Biochemist: The target is a bacterial CULT domain-containing protein: MESDTEVAPDNTVRCAACGHDVTDRRLAIEVSGSHWHRCRNPAGWSFQIGCFSDAPGCSSDGSATDHATWFPGYAWCFAPCGSCGTHLGWWYLGRDTFVGLIVSRIR

The starting binder is a nanobody, numbered sequentially along its chain: QVQLQESGGGLVEAGGSLRLSCLGSGLIFSLYTMGWFRQAPGKEREFVASIRPSDGKTNYADSVKGRFTISRDNAKNTVYLQMSSLKPEDTAVYYCAGSGPFGPQVWGQGTQVTVSS

Here is the predicted structure of the unmutated complex.
Amino acid sequence: MESDTEVAPDNTVRCAACGHDVTDRRLAIEVSGSHWHRCRNPAGWSFQIGCFSDAPGCSSDGSATDHATWFPGYAWCFAPCGSCGTHLGWWYLGRDTFVGLIVSRIR
Amino acid sequence: QVQLQESGGGLVEAGGSLRLSCLGSGLIFSLYTMGWFRQAPGKEREFVASIRPSDGKTNYADSVKGRFTISRDNAKNTVYLQMSSLKPEDTAVYYCAGSGPFGPQVWGQGTQVTVSS
């Protein structure tokens, strides 16, 4: 008894650790001319992130700060998975709001 | 370099209790979200509980709410899972995990919890 409903494309971006719905590939945006960014923090650790206009499945953690921001003009705070708390990336808060999600921690 | 080591697993009768511990080394423990996941044979790994670094907010899977409590001791680089009212369906390998902005997501090797009926 298979449904007659047409199969929709699966655009859902999910937390790799727990499978929680985090955002949608159609919310992908470019920031500074690219969706993808390789960023290095002051501790020397590098991340590849993808930028999205929103991530409803993320929560926020900590106060926003512009310290060592990768995107000039934007303060940031942590963006953990709203379900399991895995650190997925950062909210960026400036002239608009966007989220950078760590590619290896989403699926 | 960054390592998590679980302990405290074992065999327990249904209705019993266990306390799991997870000792971290080589990470800035107070900056990591720490959590527990479990995997039963033939099933996908599932989320159990987490505790975040800034305000200590906890999250629990619905299947364990009211029975399990996660806590952390930053001075000892340790996270705990107190498990009460254990059921046979809680039988699994329990993994400690840490995530943060300072490196890759880290997983322990797991500790077996077996709940007999």
């Amino acid at each position: 008894m298979e449904s007659d409903t047409e199969v929709a494309p699966d655009n859902t971006v999910r937390c790799a650790a727990c499978g929680h719905d985090v955002t949608d590939r159609r919310l992908a945006i470019e920031v500074s001319g690219s969706h993808w960014h390789r960023c290095r923090n002051p501790a020397g650790w590098s991340f590849q992130i993808g930028c999205f206009s929103d991530a409803p499945g993320c929560s926020s953690d900590g106060s926003a700060t512009d310290h060592a921001t990768w995107f000039p003009g934007y303060a940031w705070c942590f963006a953990p998975c709203g379900s399991c708390g895995t650190h997925l990336g950062w909210w960026y808060l400036g002239r608009d709001t966007f989220v950078g999600l760590i590619v290896s921690r989403i699926r | 370099q960054v390592q998590l080591q679980e302990s405290g697993g074992g065999l327990v009768e249904a209705g019993g209790s266990l306390r799991l511990s997870c000792l971290g080394s080589g990470l800035i423990f107070s900056l990591y979200t720490m959590g527990w996941f479990r995997q039963a044979p033939g099933k996908e790994r599932e989320f159990v509980a987490s505790i975040r670094p800034s305000d200590g907010k906890t999250n629990y899977a619905d299947s364990v709410k009211g029975r399990f409590t996660i806590s952390r001791d930053n001075a000892k680089n340790t996270v705990y899972l107190q498990m009460s009212s254990l059921k046979p369906e809680d039988t699994a390998v329990y993994y400690c995990a840490g995530s943060g902005p300072f490196g890759p997501q880290v997983w322990g090797q797991g500790t077996q919890v077996t709940v007999s009926s």

Structural biologist: Every structure and every change in binding here is a prediction, not a measurement.

Biochemist: True or false: compared with the starting design, S99Y+G100K+P104K changes binding very little.

Structural biologist: False; predicted binding deteriorates sharply. In the binder's CDR3, S99 and the G100 backbone hydrogen-bond to target H87 and R105 respectively, while P104 rests against target W45. With larger side chains at all three, no reliable pose emerges, and the blame can't be assigned.

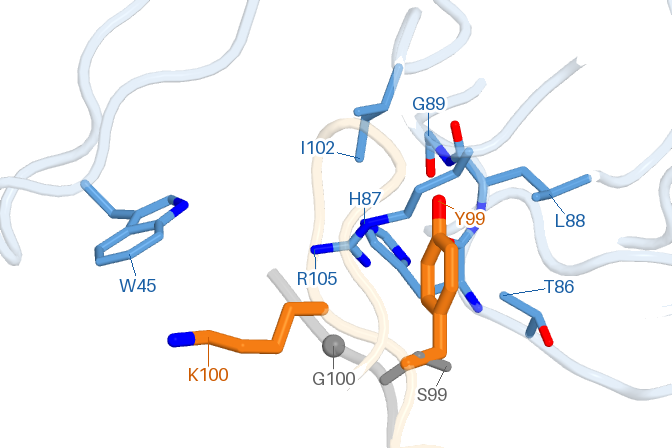
S99Y and G100K overlaid on the starting pose near target H87 and R105, with old side chains gray, new ones orange and target residues blue. The close-ups each come from a single predicted structure, whose polar contacts are dashed; the text goes by what most predictions agree on, which may be fewer bonds.

Biochemist: Would G103E make the binder better?

Structural biologist: Probably not; it is predicted to be worse. The binder's G103 makes a backbone hydrogen bond to target R105. Glutamate instead touches target W45 and F47 and hydrogen-bonds to target S104, apparently a poor trade in this version of the loop.

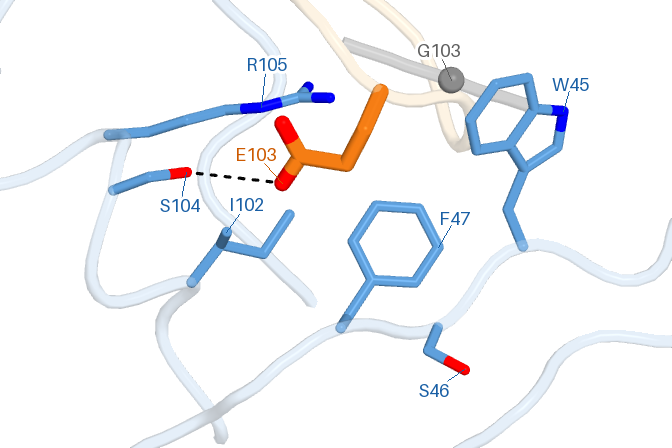
G103E with target W45, F47, S104 and R105.

Biochemist: Does binding survive P53L+S54G+P101R intact?

Structural biologist: No, it weakens greatly in the prediction, leaving no dependable pose. In CDR2, the binder's P53 only grazes target D61, but S54 hydrogen-bonds to it, which a glycine has no hydroxyl to do. The binder's P101 sits against target F78, H87 and W90. Any of these mutations could be responsible.

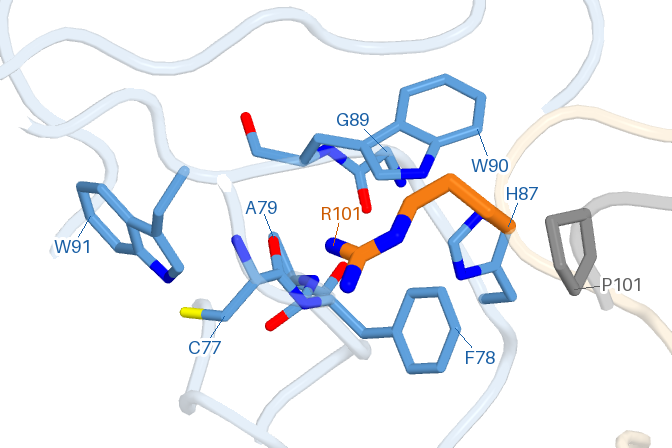
P101R overlaid on the starting pose near target F78, H87 and W90.

Biochemist: What happens to binding if we go with S99Q?

Structural biologist: Predicted binding gets much weaker. The binder's serine fits against target T86 and H87 and hydrogen-bonds to the H87 backbone. Glutamine is also polar, yet gives no convincing complex, so its length is probably the problem.

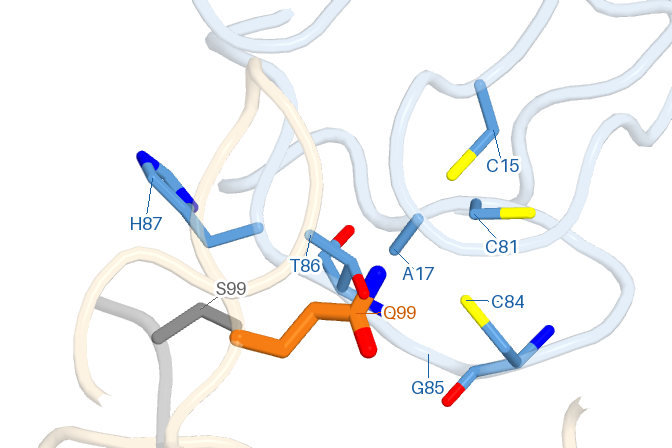
S99Q overlaid on the starting pose near target T86 and H87.

Biochemist: Would the P104E variant bind better or worse than the incumbent?

Structural biologist: Far worse, by prediction, with no settled pose. The binder's proline lies against target W45 and restricts the CDR3 backbone. A flexible, charged glutamate may sacrifice both the nonpolar contact and the loop's shape.

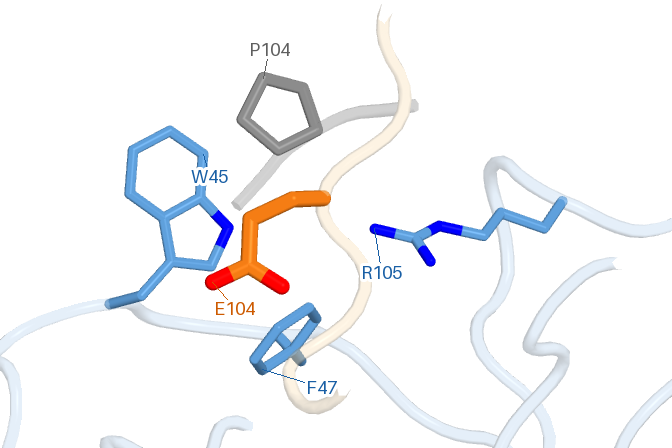
P104E overlaid on the starting pose near target W45, F47 and R105.

Biochemist: Should P53T+P101R+G103E be avoided?

Structural biologist: No, it boosts predicted binding and becomes the incumbent. The binder's R101 gives up proline's contacts with target N41 and W90, but stays against target F78 and H87 and forms a salt bridge with target D61. Binder E103 keeps the backbone bond to target R105, and binder F102 gains contact with target F78. In CDR2, T53 makes no lasting contact, and R52 and S54 lose hydrogen bonds. G103E hurt on its own, so context evidently matters, and no single mutation can take the credit.

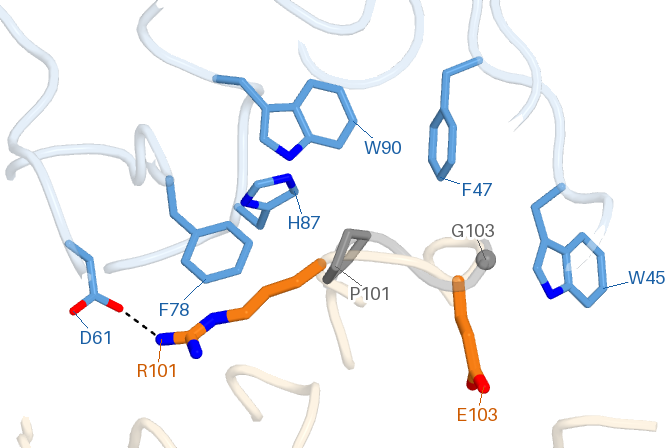
P101R and G103E with target W45, F47, D61, F78 and H87.

Biochemist: True or false: compared with this incumbent, R101F changes binding very little.

Structural biologist: False; predicted binding improves, and the mutation carries forward. Phenylalanine loses the salt bridge but keeps the contacts with target F78 and H87, and its backbone hydrogen-bonds to target N41. The binder's Y32, in CDR1, now bonds to target D61 and meets target F78 and P80, while binder S99 and F102 shed some contacts. I infer that this aromatic patch suits a hydrophobic side chain, with another residue attending to the acid.

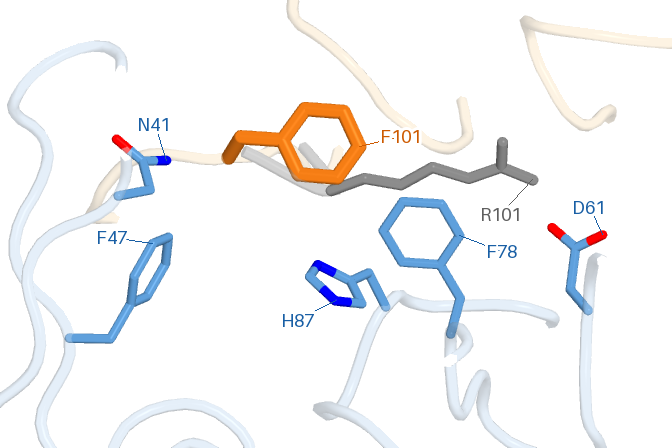
R101F with target N41, D61, F78 and H87.

Biochemist: Would Y32R+N59S+F102V make the binder better?

Structural biologist: Probably not; it looks far worse, with no trustworthy predicted pose. The binder's Y32 engages target D61, F78, P80 and H87, whereas N59 in CDR2 just brushes target S83 to G85. Binder F102 lies against target W45, and valine may be too small to replace that ring, though its effect isn't isolated.

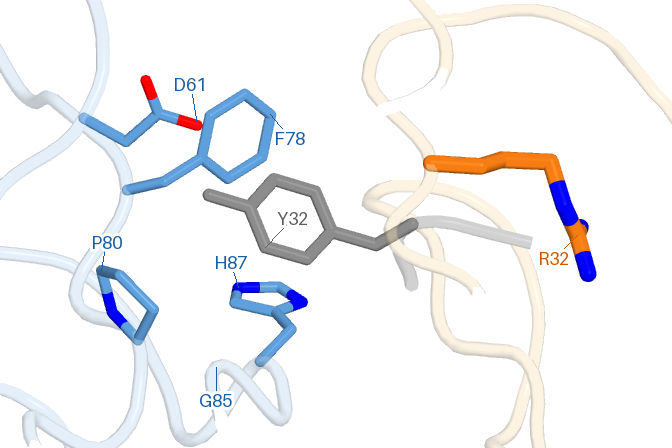
Y32R with target D61, F78, P80 and H87.

Biochemist: Does binding survive F101Y+F102T+Q105E intact?

Structural biologist: No, the prediction weakens severely and the pose becomes uncertain. These mutations add a hydroxyl beside target F78 and H87, remove the ring against target W45, and put a charge where the binder's Q105 skims target A17 and T86. Making the hydrophobic contacts more polar is one plausible cause.

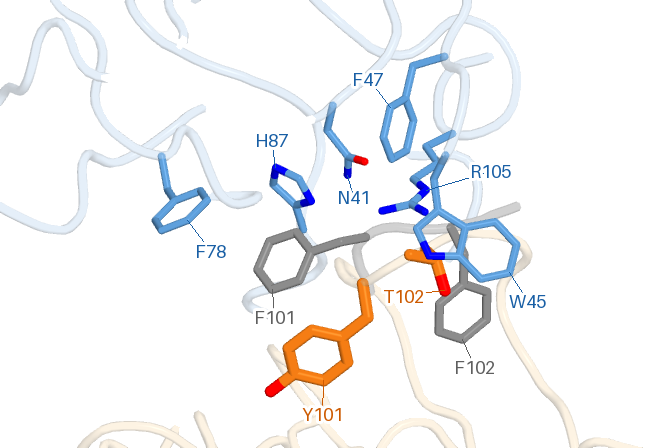
F101Y and F102T overlaid on the incumbent's pose near target W45, F78 and H87.

Biochemist: What happens to binding if we go with S99W?

Structural biologist: It is predicted to get much weaker, with no clear docking. The binder's serine hydrogen-bonds to the backbone of target H87, and a bulky indole probably cannot sit that close. This agrees with the glutamine result.

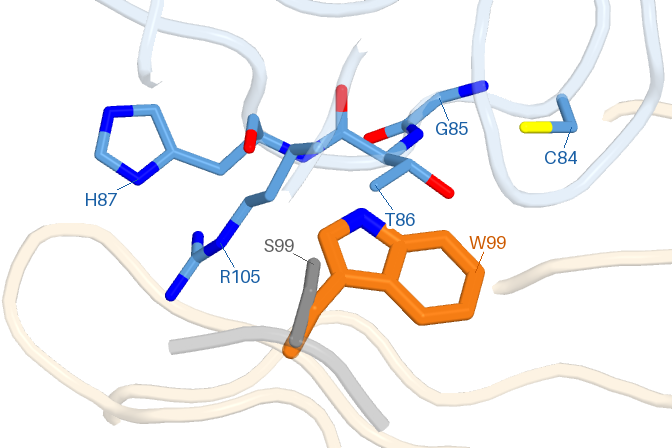
S99W overlaid on the incumbent's pose near target G85, T86 and H87.

Biochemist: Would the G100D variant bind better or worse than the incumbent?

Structural biologist: Much worse, as modelled. Aspartate keeps the backbone bond to target R105 but gains no salt bridge with it. Binder S99 regains contact with target T86, while the framework's R45 loses its bond to the target A17 backbone. Those shifts hardly explain so large a drop; perhaps the loop needs glycine's conformational freedom.

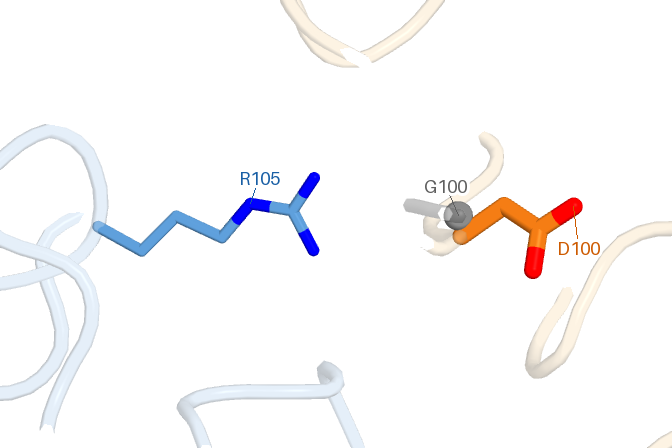
G100D with target R105.

Biochemist: Should F101G be avoided?

Structural biologist: Yes, predicted binding drops steeply, and no firm pose remains. Glycine removes the binder's ring from target F78 and H87, and may also loosen the backbone that bonds to target N41.

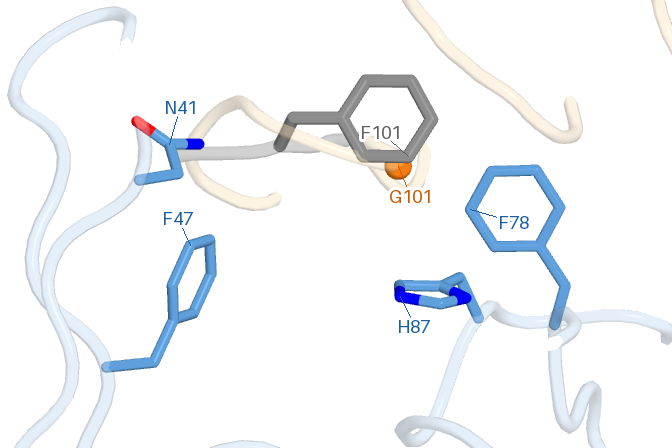
F101G with target N41, F47, F78 and H87.

Biochemist: True or false: compared with the incumbent, S50T+N59V+F102L changes binding very little.

Structural biologist: False; computed binding deteriorates badly, without a credible pose. The binder's S50 hydrogen-bonds to the target C84 backbone, with binder N59 at the edge of the same loop. Branched replacements might crowd that spot, or leucine might suit target W45 less than a flat ring does. This design can't distinguish the two.

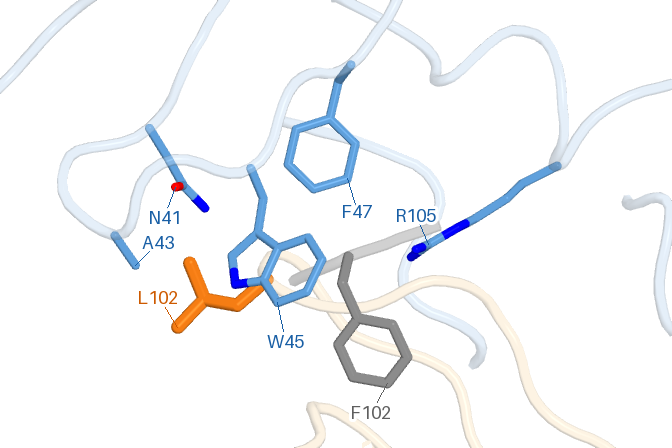
F102L overlaid on the incumbent's pose near target W45, F47 and R105.

Biochemist: Would Y32H+G100L+F101R make the binder better?

Structural biologist: Probably not; it is predicted to be far worse, and its placement is unreliable. Histidine shortens the binder's reach toward target D61, leucine adds bulk at the glycine bonded to target R105, and arginine undoes an earlier gain against target F78 and H87. Each could contribute.

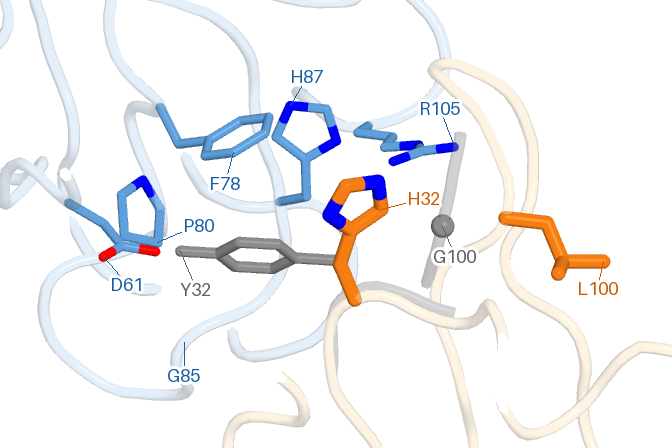
Y32H and G100L overlaid on the incumbent's pose near target D61, F78 and R105.

Biochemist: Does binding survive Y32R+F101L+F102Y intact?

Structural biologist: Yes, and it improves in the prediction, making this the incumbent. The binder's R32 replaces tyrosine's hydrogen bond to target D61 with a salt bridge and still touches target F78 and H87. Binder L101 preserves phenylalanine's contacts with target N41, F78 and H87, and binder Y102 those with target W45 and R105. Binder S99 regains target T86, and binder D55 is no longer close to the like-charged target D61. Better charge pairing may explain the gain, but Y32R also appeared in a much poorer design, so the credit belongs to the combination.

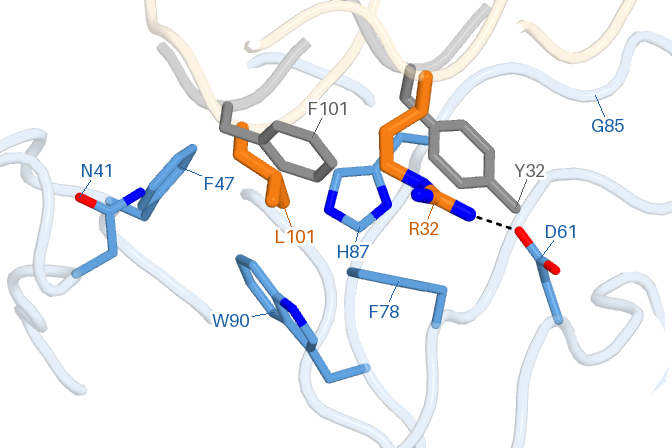
F101L and Y32R with target N41, D61, F78 and H87.

Biochemist: What happens to binding if we go with T33V+L101R+E103G?

Structural biologist: Predicted binding gets far weaker, with no secure pose. Valine lacks the hydroxyl that lets binder T33 bond to the target G85 backbone, and arginine puts a charge against target F78 and H87. Glycine strips away binder E103's side chain, which in the incumbent touches target F47, bonds to target S104 and forms a salt bridge with target R105. The costs can't be separated.

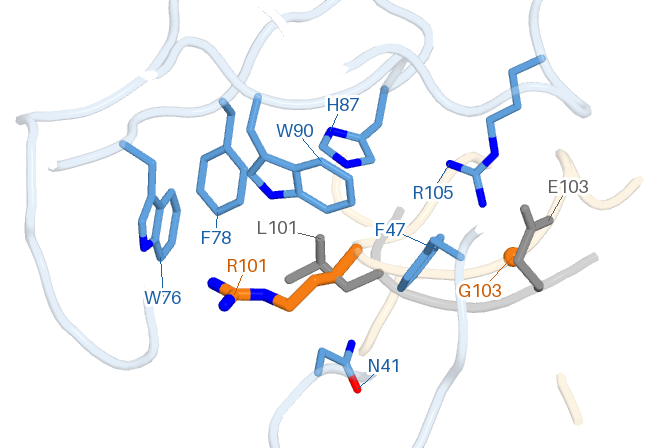
L101R and E103G overlaid on the incumbent's pose near target F47, F78, H87 and R105.

Biochemist: Would the R52D+S99T+L101F variant bind better or worse than the incumbent?

Structural biologist: Far worse, according to the prediction, which leaves the pose unresolved. The binder's R52 forms a salt bridge with target D61, so aspartate would swap attraction for repulsion. Threonine adds a methyl close to target T86 and H87. Phenylalanine served well at binder position 101 earlier, so I suspect the other mutations more.

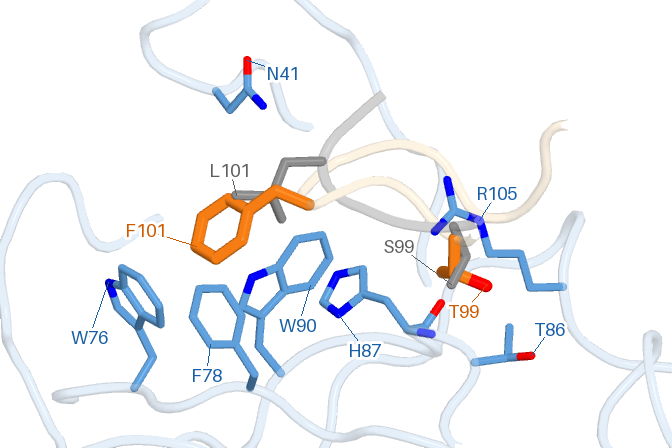
L101F and S99T overlaid on the incumbent's pose near target F78, T86 and H87.

Biochemist: Should R52Y+G100W+Y102L be avoided?

Structural biologist: Yes, predicted binding falls heavily, and no believable complex forms. The binder loses a positive charge beside target D61 and its ring against target W45, while a very large side chain replaces the glycine by target R105. Any of these might be enough.

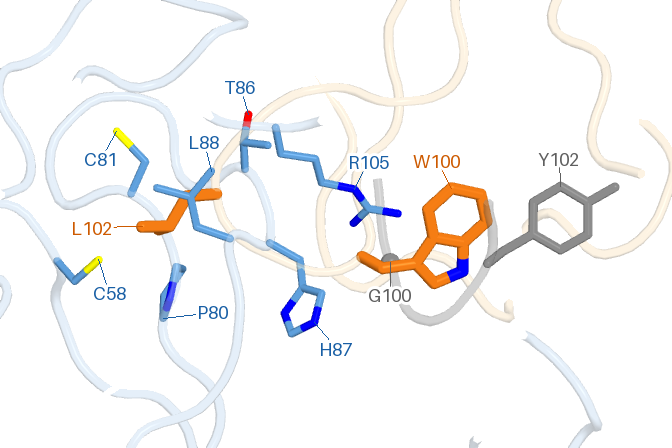
G100W and Y102L overlaid on the incumbent's pose near target T86, H87 and R105.

Biochemist: True or false: compared with the incumbent, L101A changes binding very little.

Structural biologist: False; predicted binding deteriorates greatly. Alanine keeps the backbone bond to target N41 but no longer reaches target F78 and H87, and binder E103 loses its salt bridge with target R105. The backbone bond apparently isn't enough without a side chain to fill the patch.

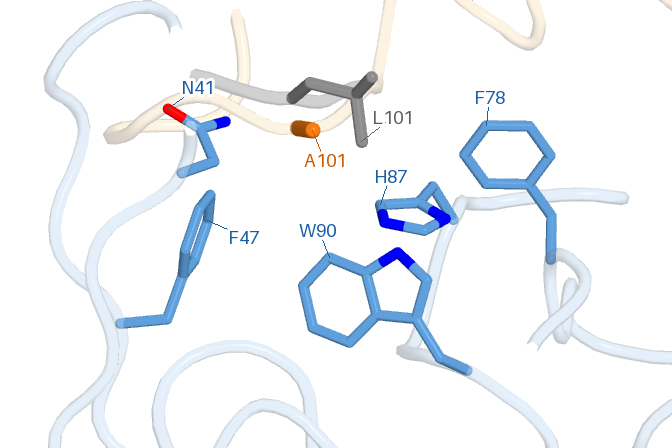
L101A with target N41, F78, H87 and W90.

Biochemist: Which design is best overall?

Structural biologist: The one carrying Y32R+P53T+P101L+F102Y+G103E, predicted to bind far better than the start and with a confidently modelled interface: QVQLQESGGGLVEAGGSLRLSCLGSGLIFSLRTMGWFRQAPGKEREFVASIRTSDGKTNYADSVKGRFTISRDNAKNTVYLQMSSLKPEDTAVYYCAGSGLYEPQVWGQGTQVTVSS

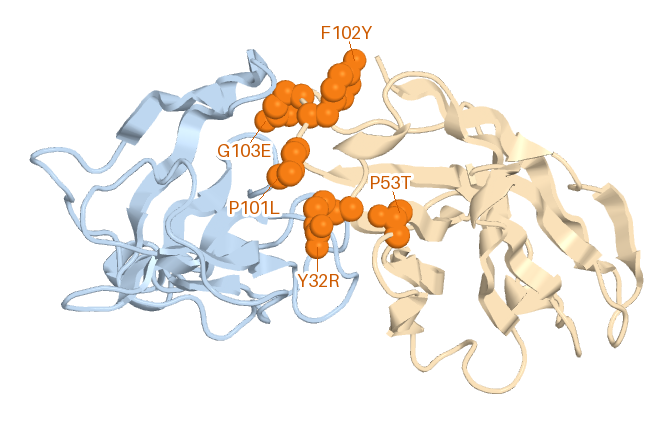
The whole final complex, with the target pale blue, the binder pale orange and side chains that differ from the start as orange spheres.

Biochemist: What does this target want from a binder?

Structural biologist: The predictions favor a substantial hydrophobic side chain, leucine or phenylalanine, at binder position 101, against target F78 and H87. They favor arginines at binder positions 32 and 52 beside target D61, and an aromatic ring at 102 against target W45. Glutamate at binder position 103 pairs with target R105, though only in a suitable loop. These preferences at 32, 52 and 102 rest on combined mutations, so they are less certain.

The best model also keeps the binder's small polar T33, S50 and S99, which bond to the target backbone at G85, C84 and H87. From the framework, binder F37 and F47 cover target C84, and binder R45 bonds to the backbone of target A16 and A17.

The predictions argue against enlarging binder S99, replacing G100, shrinking position 101 to alanine or glycine, or exchanging P104 for a charged residue.